Student: What are we starting from?

The target is a ribonuclease P protein component from Fermentibacteria bacterium: MPEDARAGSVSYPKLNHRTLKKLNRRWQFEKLFRKGGYFRGKVLKARYSRNSLGCLRLGFSVSAKKGNAVKRNLFRRRLKQYSVEKEQKTGFDAVILPTVKLDAVVYREMISDMEKLCLLVENGAEES

The binder is a nanobody, numbered sequentially along its chain: QVQLQESGGGLVQAGGSLRLSCAASGSDISDYFVGWYRQAPGKLRELVAAILVDGGTEYADSVKGRFTISRDNAKNTVYLQMNSLKAEDTAVYYCNALDIDGEPPPDYWGQGTQVTVSS

A model of the two together, with the target as the first chain:
Amino acid sequence: MPEDARAGSVSYPKLNHRTLKKLNRRWQFEKLFRKGGYFRGKVLKARYSRNSLGCLRLGFSVSAKKGNAVKRNLFRRRLKQYSVEKEQKTGFDAVILPTVKLDAVVYREMISDMEKLCLLVENGAEES
Amino acid sequence: QVQLQESGGGLVQAGGSLRLSCAASGSDISDYFVGWYRQAPGKLRELVAAILVDGGTEYADSVKGRFTISRDNAKNTVYLQMNSLKAEDTAVYYCNALDIDGEPPPDYWGQGTQVTVSS
């Protein structure tokens, strides 16, 4: 029963001044790509920057060469689910890219990469 | 790695339309974050419109509703359709392709095409 498959996009209005904005504006992506920190894991990489929102905002850049639409959507959904469930003390924005074709993305490695990124931001270490 | 050639600029009356083309060679343009920038005399170069690898688009407030960026992967070309042109749109328009997989991400510029909007 694939009802509420949109549950991955559920945004609870915890702060009501404005709806919390997703990382979806191109000037946000351009800033991250040009000035953001760099993280490289086994199956994903990211450009990131700390934010003042106290939460993790993910954007995605996934080429059609990496996989078909179904695989690209699954990649995005899994990472969005992670970001919603992750308790992250230091908020940050990140644009996520796969480093391999999506057929080669092992779920445990994807989550491990995200944990490493989150730890990197929490410790304040810059990507080297 | 990618070479960009802009075309389609010229002189046009206010209220008119132009379509700019950014033809890419050497690489597949769909792998890049592509932006149209413009620079008027004495001003800084500014982002006008962008199209991401996944097809998402963004526009400067000053052109929303008038300009449309698009990509034709078969022709390896990104377009900027400019409608309802104003004198303030007069500038050299540049295409930029950002290789988001690079470390640091390299970007590539075309040589620009002049757009002049007369009253």

Tutor: The target's site spans helical residues, including Arg26, Trp27, Glu30, Phe33, Arg34 and Lys65, strand residues such as Tyr38, Lys45, Arg47 and Leu97, and loop residues such as Arg25. Every structure and binding effect here is predicted by computer, not measured in a laboratory.

Student: With the starting nanobody as our working design, what about aspartate 28 to leucine, alanine 50 to serine and aspartate 107 to asparagine?

Tutor: That design scores below it. Asp28 in CDR1 and Asp107 in CDR3 form salt bridges with target Lys65 and Arg34, while Ala50 in CDR2 rests against target Arg26. The mutant cannot be placed reliably, so lost charge pairing is only a possible cause.

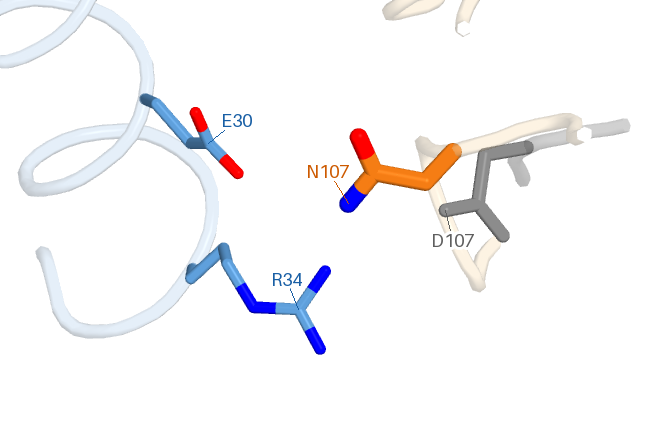
Aspartate 107 to asparagine near target Glu30 and Arg34, with the old side chain gray, the new one orange and target residues blue. Throughout, dashed lines are the polar contacts of just the one model drawn; only those that persist from model to model count as bonds in the text.

Student: And glutamate 58 to aspartate?

Tutor: A predicted gain, making this the working design. This CDR2 residue keeps its salt bridge to target Arg25, gives up contact with Trp27 and adds a hydrogen bond to the Arg26 backbone. The shorter acid probably fits this basic stretch more closely.

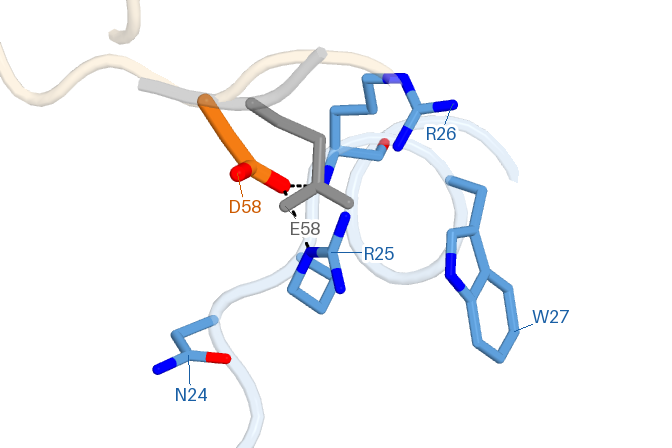
Glutamate 58 to aspartate beside target Arg25, Arg26 and Trp27.

Student: Isoleucine 100 to leucine?

Tutor: The score is essentially unchanged, so Ile100 stays. Both isomers lie against target Phe33 and Leu97, suggesting that this hydrophobic patch accepts either shape.

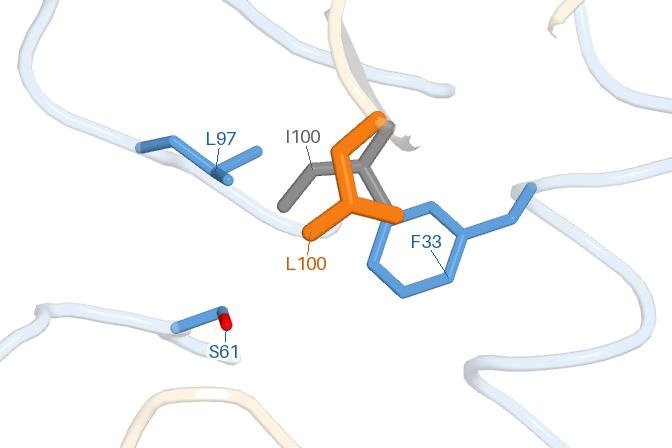
Isoleucine 100 to leucine, overlaid near target Phe33 and Leu97.

Student: What about phenylalanine 33 to asparagine, aspartate 58 to glutamine and glycine 102 to alanine?

Tutor: It is inferior by the score, and the binder shifts. In CDR1, Asn33 only grazes the target, where the ring lay against Glu30 and Phe33. Neutral Gln58 loses the salt bridge and hydrogen bond, while Ala102 retains glycine's backbone bond to target Arg47. Either of the first two could be responsible.

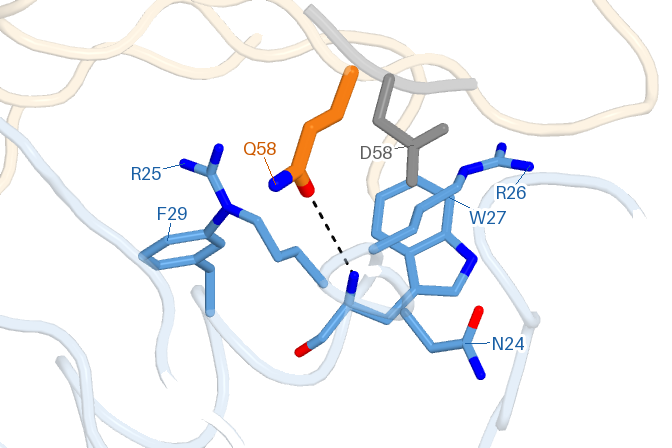
Aspartate 58 to glutamine beside target Arg25, Arg26 and Trp27.

Student: Leucine 98 to tryptophan?

Tutor: It scores about level, so leucine remains. The larger CDR3 side chain reaches beyond target Phe33 to Arg26, Phe29 and Glu30, but the binder moves and its Asp28 loses target Lys65. These effects may cancel.

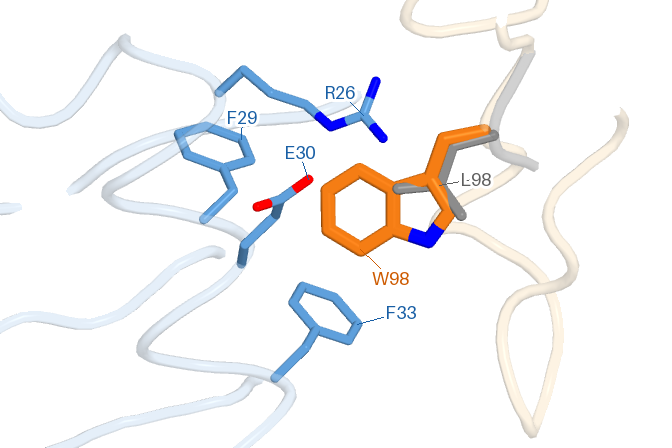
Leucine 98 to tryptophan, overlaid near target Arg26, Phe29, Glu30 and Phe33.

Student: Tyrosine 59 to glutamine, isoleucine 100 to tyrosine and proline 105 to glutamine?

Tutor: Together they bring a predicted loss. Tyr100 still meets target Phe33 and Leu97, but the pose changes. Position 59 loses its backbone hydrogen bonds to target Arg25 and Arg26, and position 105 leaves target Arg47. Their separate costs are unknown.

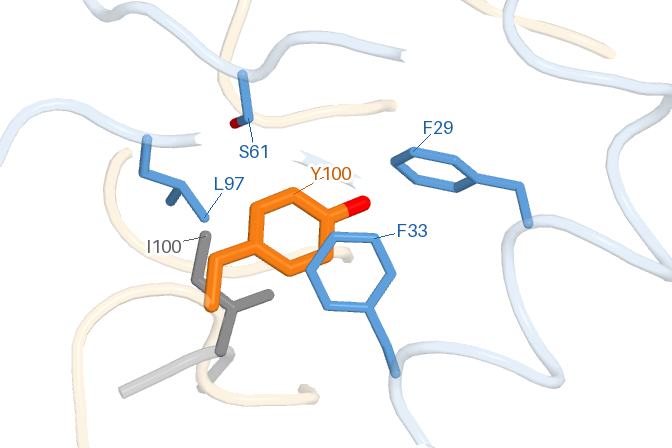
Isoleucine 100 to tyrosine near target Phe33 and Leu97.

Student: Aspartate 58 to glutamate, glutamate 103 to glycine and aspartate 107 to arginine?

Tutor: This scores below the working design. In a shifted pose, Glu58 lacks the salt bridge to target Arg25, and Gly103 has no side chain to lay against target Tyr38. Arg107 loses the pairing with target Arg34, plausibly because like charges repel.

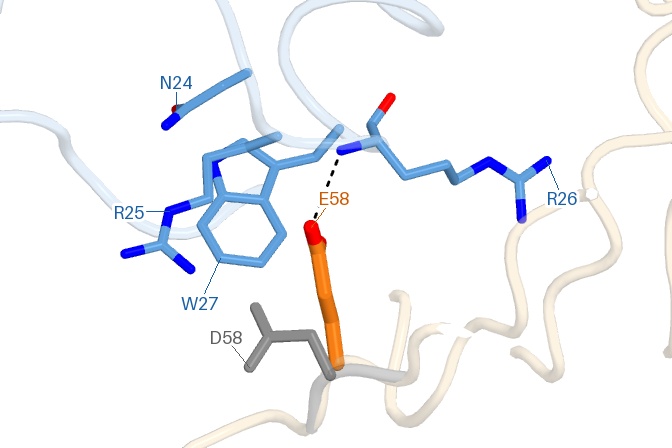
Aspartate 58 to glutamate, overlaid beside target Arg25, Arg26 and Trp27.

Student: Leucine 52 to asparagine, isoleucine 100 to valine and glutamate 103 to phenylalanine?

Tutor: The combination is superior by the score, and all three carry forward. In CDR2, Asn52 trades packing against target Phe29 for a hydrogen bond to Ser61, and nearby binder Asp54 pairs with target Arg26. Val100 keeps isoleucine's contacts. Phe103 touches target Arg47 as well as Tyr38, partners that generally suit an aromatic ring. No single mutation can take the credit.

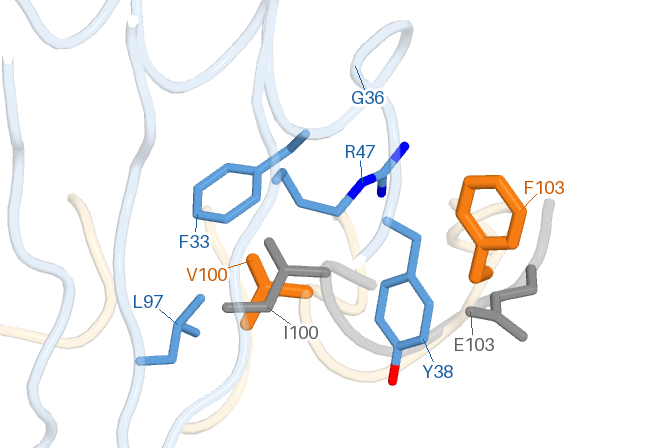
Isoleucine 100 to valine and glutamate 103 to phenylalanine near target Phe33, Tyr38, Arg47 and Leu97.

Student: Serine 30 to phenylalanine?

Tutor: The prediction hardly moves, and serine stays. Its hydrogen bond from CDR1 to target Lys65 disappears and the ring finds no stable partner, so that bond seems to contribute little.

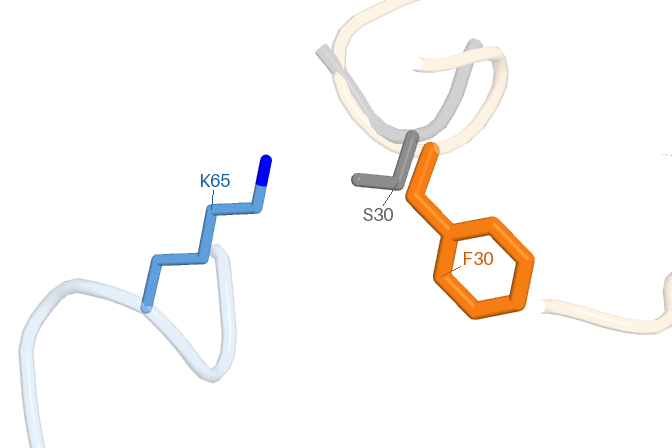
Serine 30 to phenylalanine near target Lys65.

Student: Phenylalanine 33 to aspartate, aspartate 54 to valine and glycine 102 to valine?

Tutor: A large predicted loss, with no trustworthy pose. The mutations remove a ring lying against target Arg26, Glu30 and Phe33, and the acid paired with Arg26. Gly102 only brushes target Arg47. Putting an acid near target Glu30 might add to the cost.

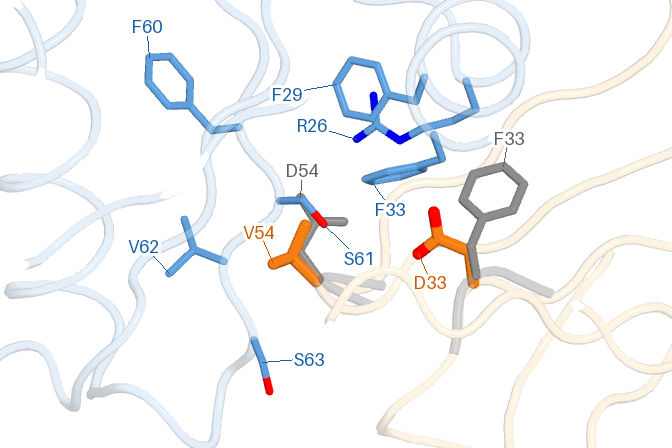
Phenylalanine 33 to aspartate and aspartate 54 to valine, laid onto the earlier pose near target Arg26, Phe33 and Ser61.

Student: Phenylalanine 33 to methionine, phenylalanine 103 to glutamate and proline 104 to aspartate?

Tutor: That design scores far below the working one. Met33 touches target Phe29 and Phe33 but loses Arg26 and Glu30. Glu103 keeps target Tyr38 and swaps packing on Arg47 for a backbone hydrogen bond. Position 104 has no lasting contact either way. Flexible chains may be poor substitutes for these flat rings.

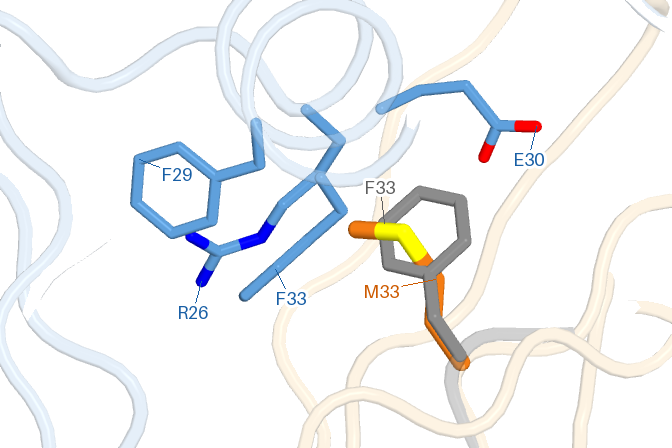
Phenylalanine 33 to methionine, overlaid near target Arg26, Phe29, Glu30 and Phe33.

Student: Aspartate 28 to threonine?

Tutor: By the score, it is inferior. Neutral threonine gives up the salt bridge to target Lys65 and finds nothing in its place. Because this mutation stands alone, it is good evidence that the acid helps.

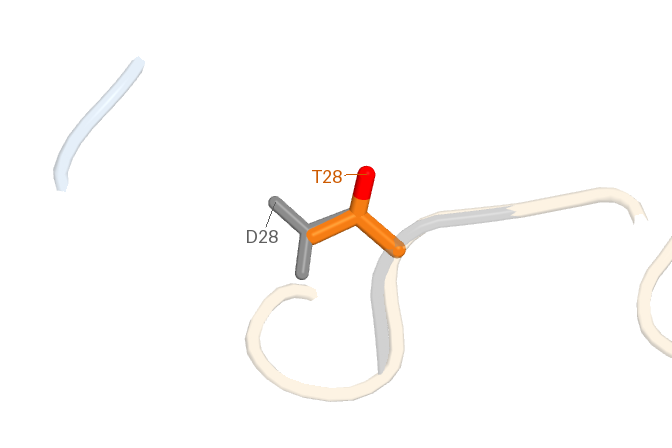
Aspartate 28 to threonine, overlaid, with no target residue close enough to draw.

Student: Glycine 102 to lysine?

Tutor: It scores above the working design and replaces it. Like glycine, lysine merely skims target Arg47, so its own contacts don't explain this. Binder Asp101 gains a backbone hydrogen bond to target Lys45, while Val100 leaves target Leu97, perhaps reflecting an adjustment of CDR3.

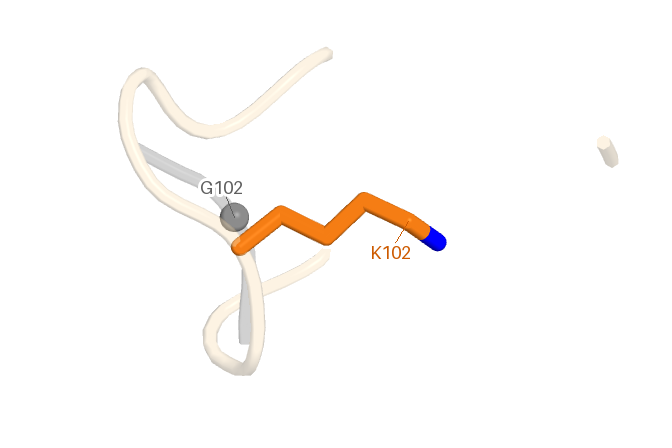
Glycine 102 to lysine, overlaid, with no target residue close enough to draw.

Student: Aspartate 101 to glutamate?

Tutor: There is no real predicted difference, so aspartate stays. Both acids make the salt bridge and backbone hydrogen bond with target Lys45, which apparently tolerates either length.

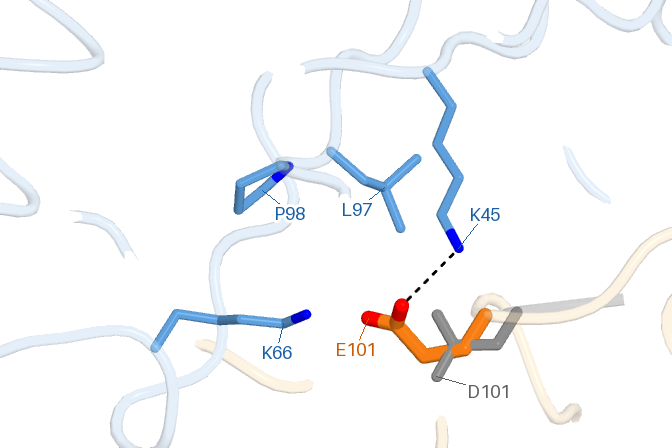
Aspartate 101 to glutamate near target Lys45.

Student: Leucine 98 to phenylalanine?

Tutor: The predicted loss is large. Leucine rests against target Arg34, and the ring adds Glu30 and Phe33, so more contact need not help. The contacts don't explain the drop, and neither does bulk alone, since tryptophan scores level in an earlier design.

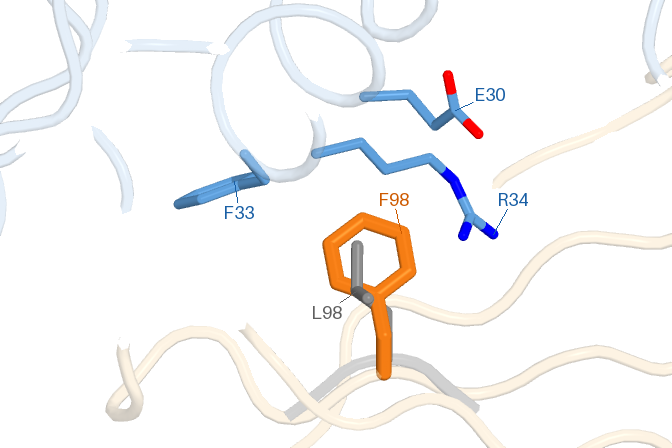
Leucine 98 to phenylalanine near target Glu30, Phe33 and Arg34.

Student: Serine 30 to lysine, asparagine 52 to isoleucine and aspartate 107 to glutamate?

Tutor: This is far inferior by the score. Ile52 exchanges the hydrogen bond to target Ser61 for packing against Phe29, while Glu107 keeps target Arg34. Lys30, like serine, scarcely touches target Lys65, but binder Asp28 loses its salt bridge there, possibly disturbed by the added positive charge.

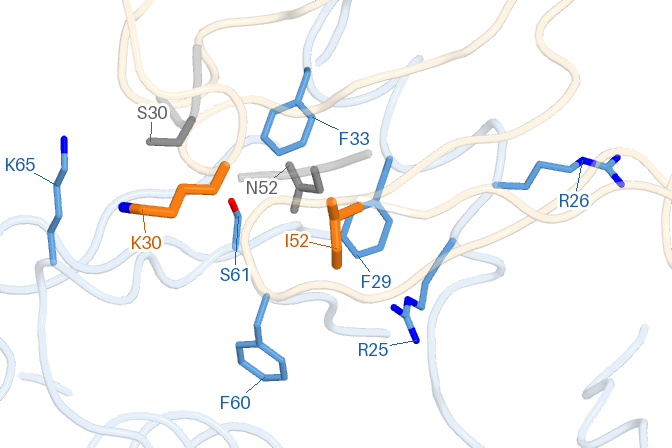
Asparagine 52 to isoleucine and serine 30 to lysine near target Phe29, Ser61 and Lys65.

Student: Aspartate 58 to leucine, leucine 98 to isoleucine and aspartate 107 to glutamate?

Tutor: It scores far below the working design, and its placement is uncertain. Leucine cannot reproduce Asp58's salt bridge to target Arg25 or its hydrogen bond to the Arg26 backbone. That is a likely cost, though both other mutations alter residues touching target Arg34.

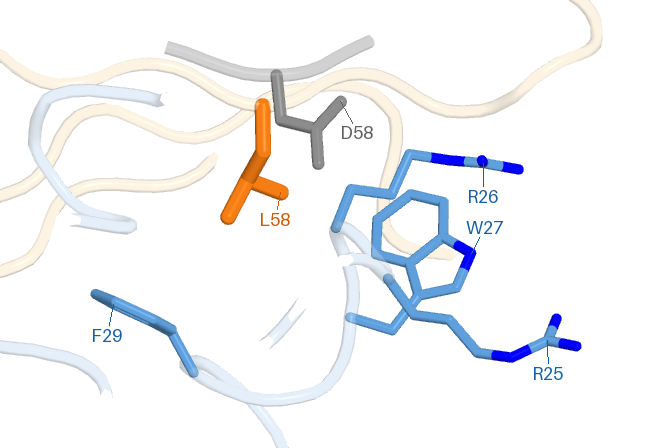
Aspartate 58 to leucine beside target Arg25, Arg26 and Trp27.

Student: Which design comes out best overall?

Tutor: The one with Asn52, Asp58, Val100, Lys102 and Phe103, which scores far above the start and has a confidently predicted interface.

Its sequence is: QVQLQESGGGLVQAGGSLRLSCAASGSDISDYFVGWYRQAPGKLRELVAAINVDGGTDYADSVKGRFTISRDNAKNTVYLQMNSLKAEDTAVYYCNALDVDKFPPPDYWGQGTQVTVSS

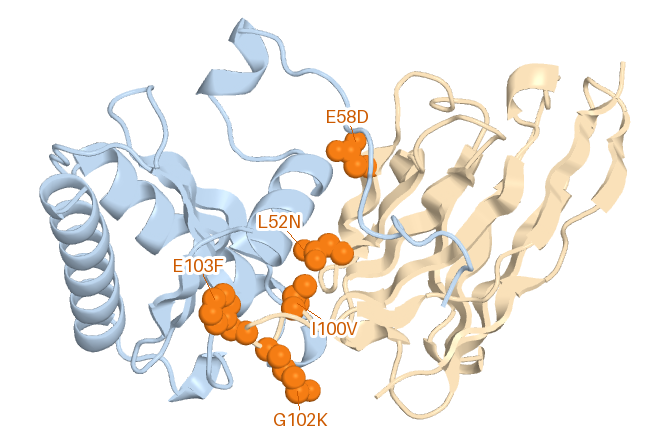
The final complex, with the target pale blue, the binder pale orange and side chains that differ from the start as orange spheres.

Student: So what does this target want from a binder?

Tutor: The predictions favor acids facing its basic residues: binder Asp28 and Asp31 at target Lys65, Asp54 at Arg26, Asp58 at Arg25, either acid at position 101 for Lys45, and Asp107 at Arg34. Single mutations support Asp28 and the shorter acid at 58 most directly.

They also favor an aliphatic residue at binder position 100 against target Phe33, and Leu98 against target Arg34. On evidence from combined mutations, they favor binder Phe33 on the target helix, Phe103 against target Tyr38 and Arg47, and Asn52 bonding to target Ser61. Lys102 helps the score, perhaps indirectly.

Avoid neutralizing or reversing the paired acids, replacing the rings at binder positions 33 and 103, or putting phenylalanine at 98.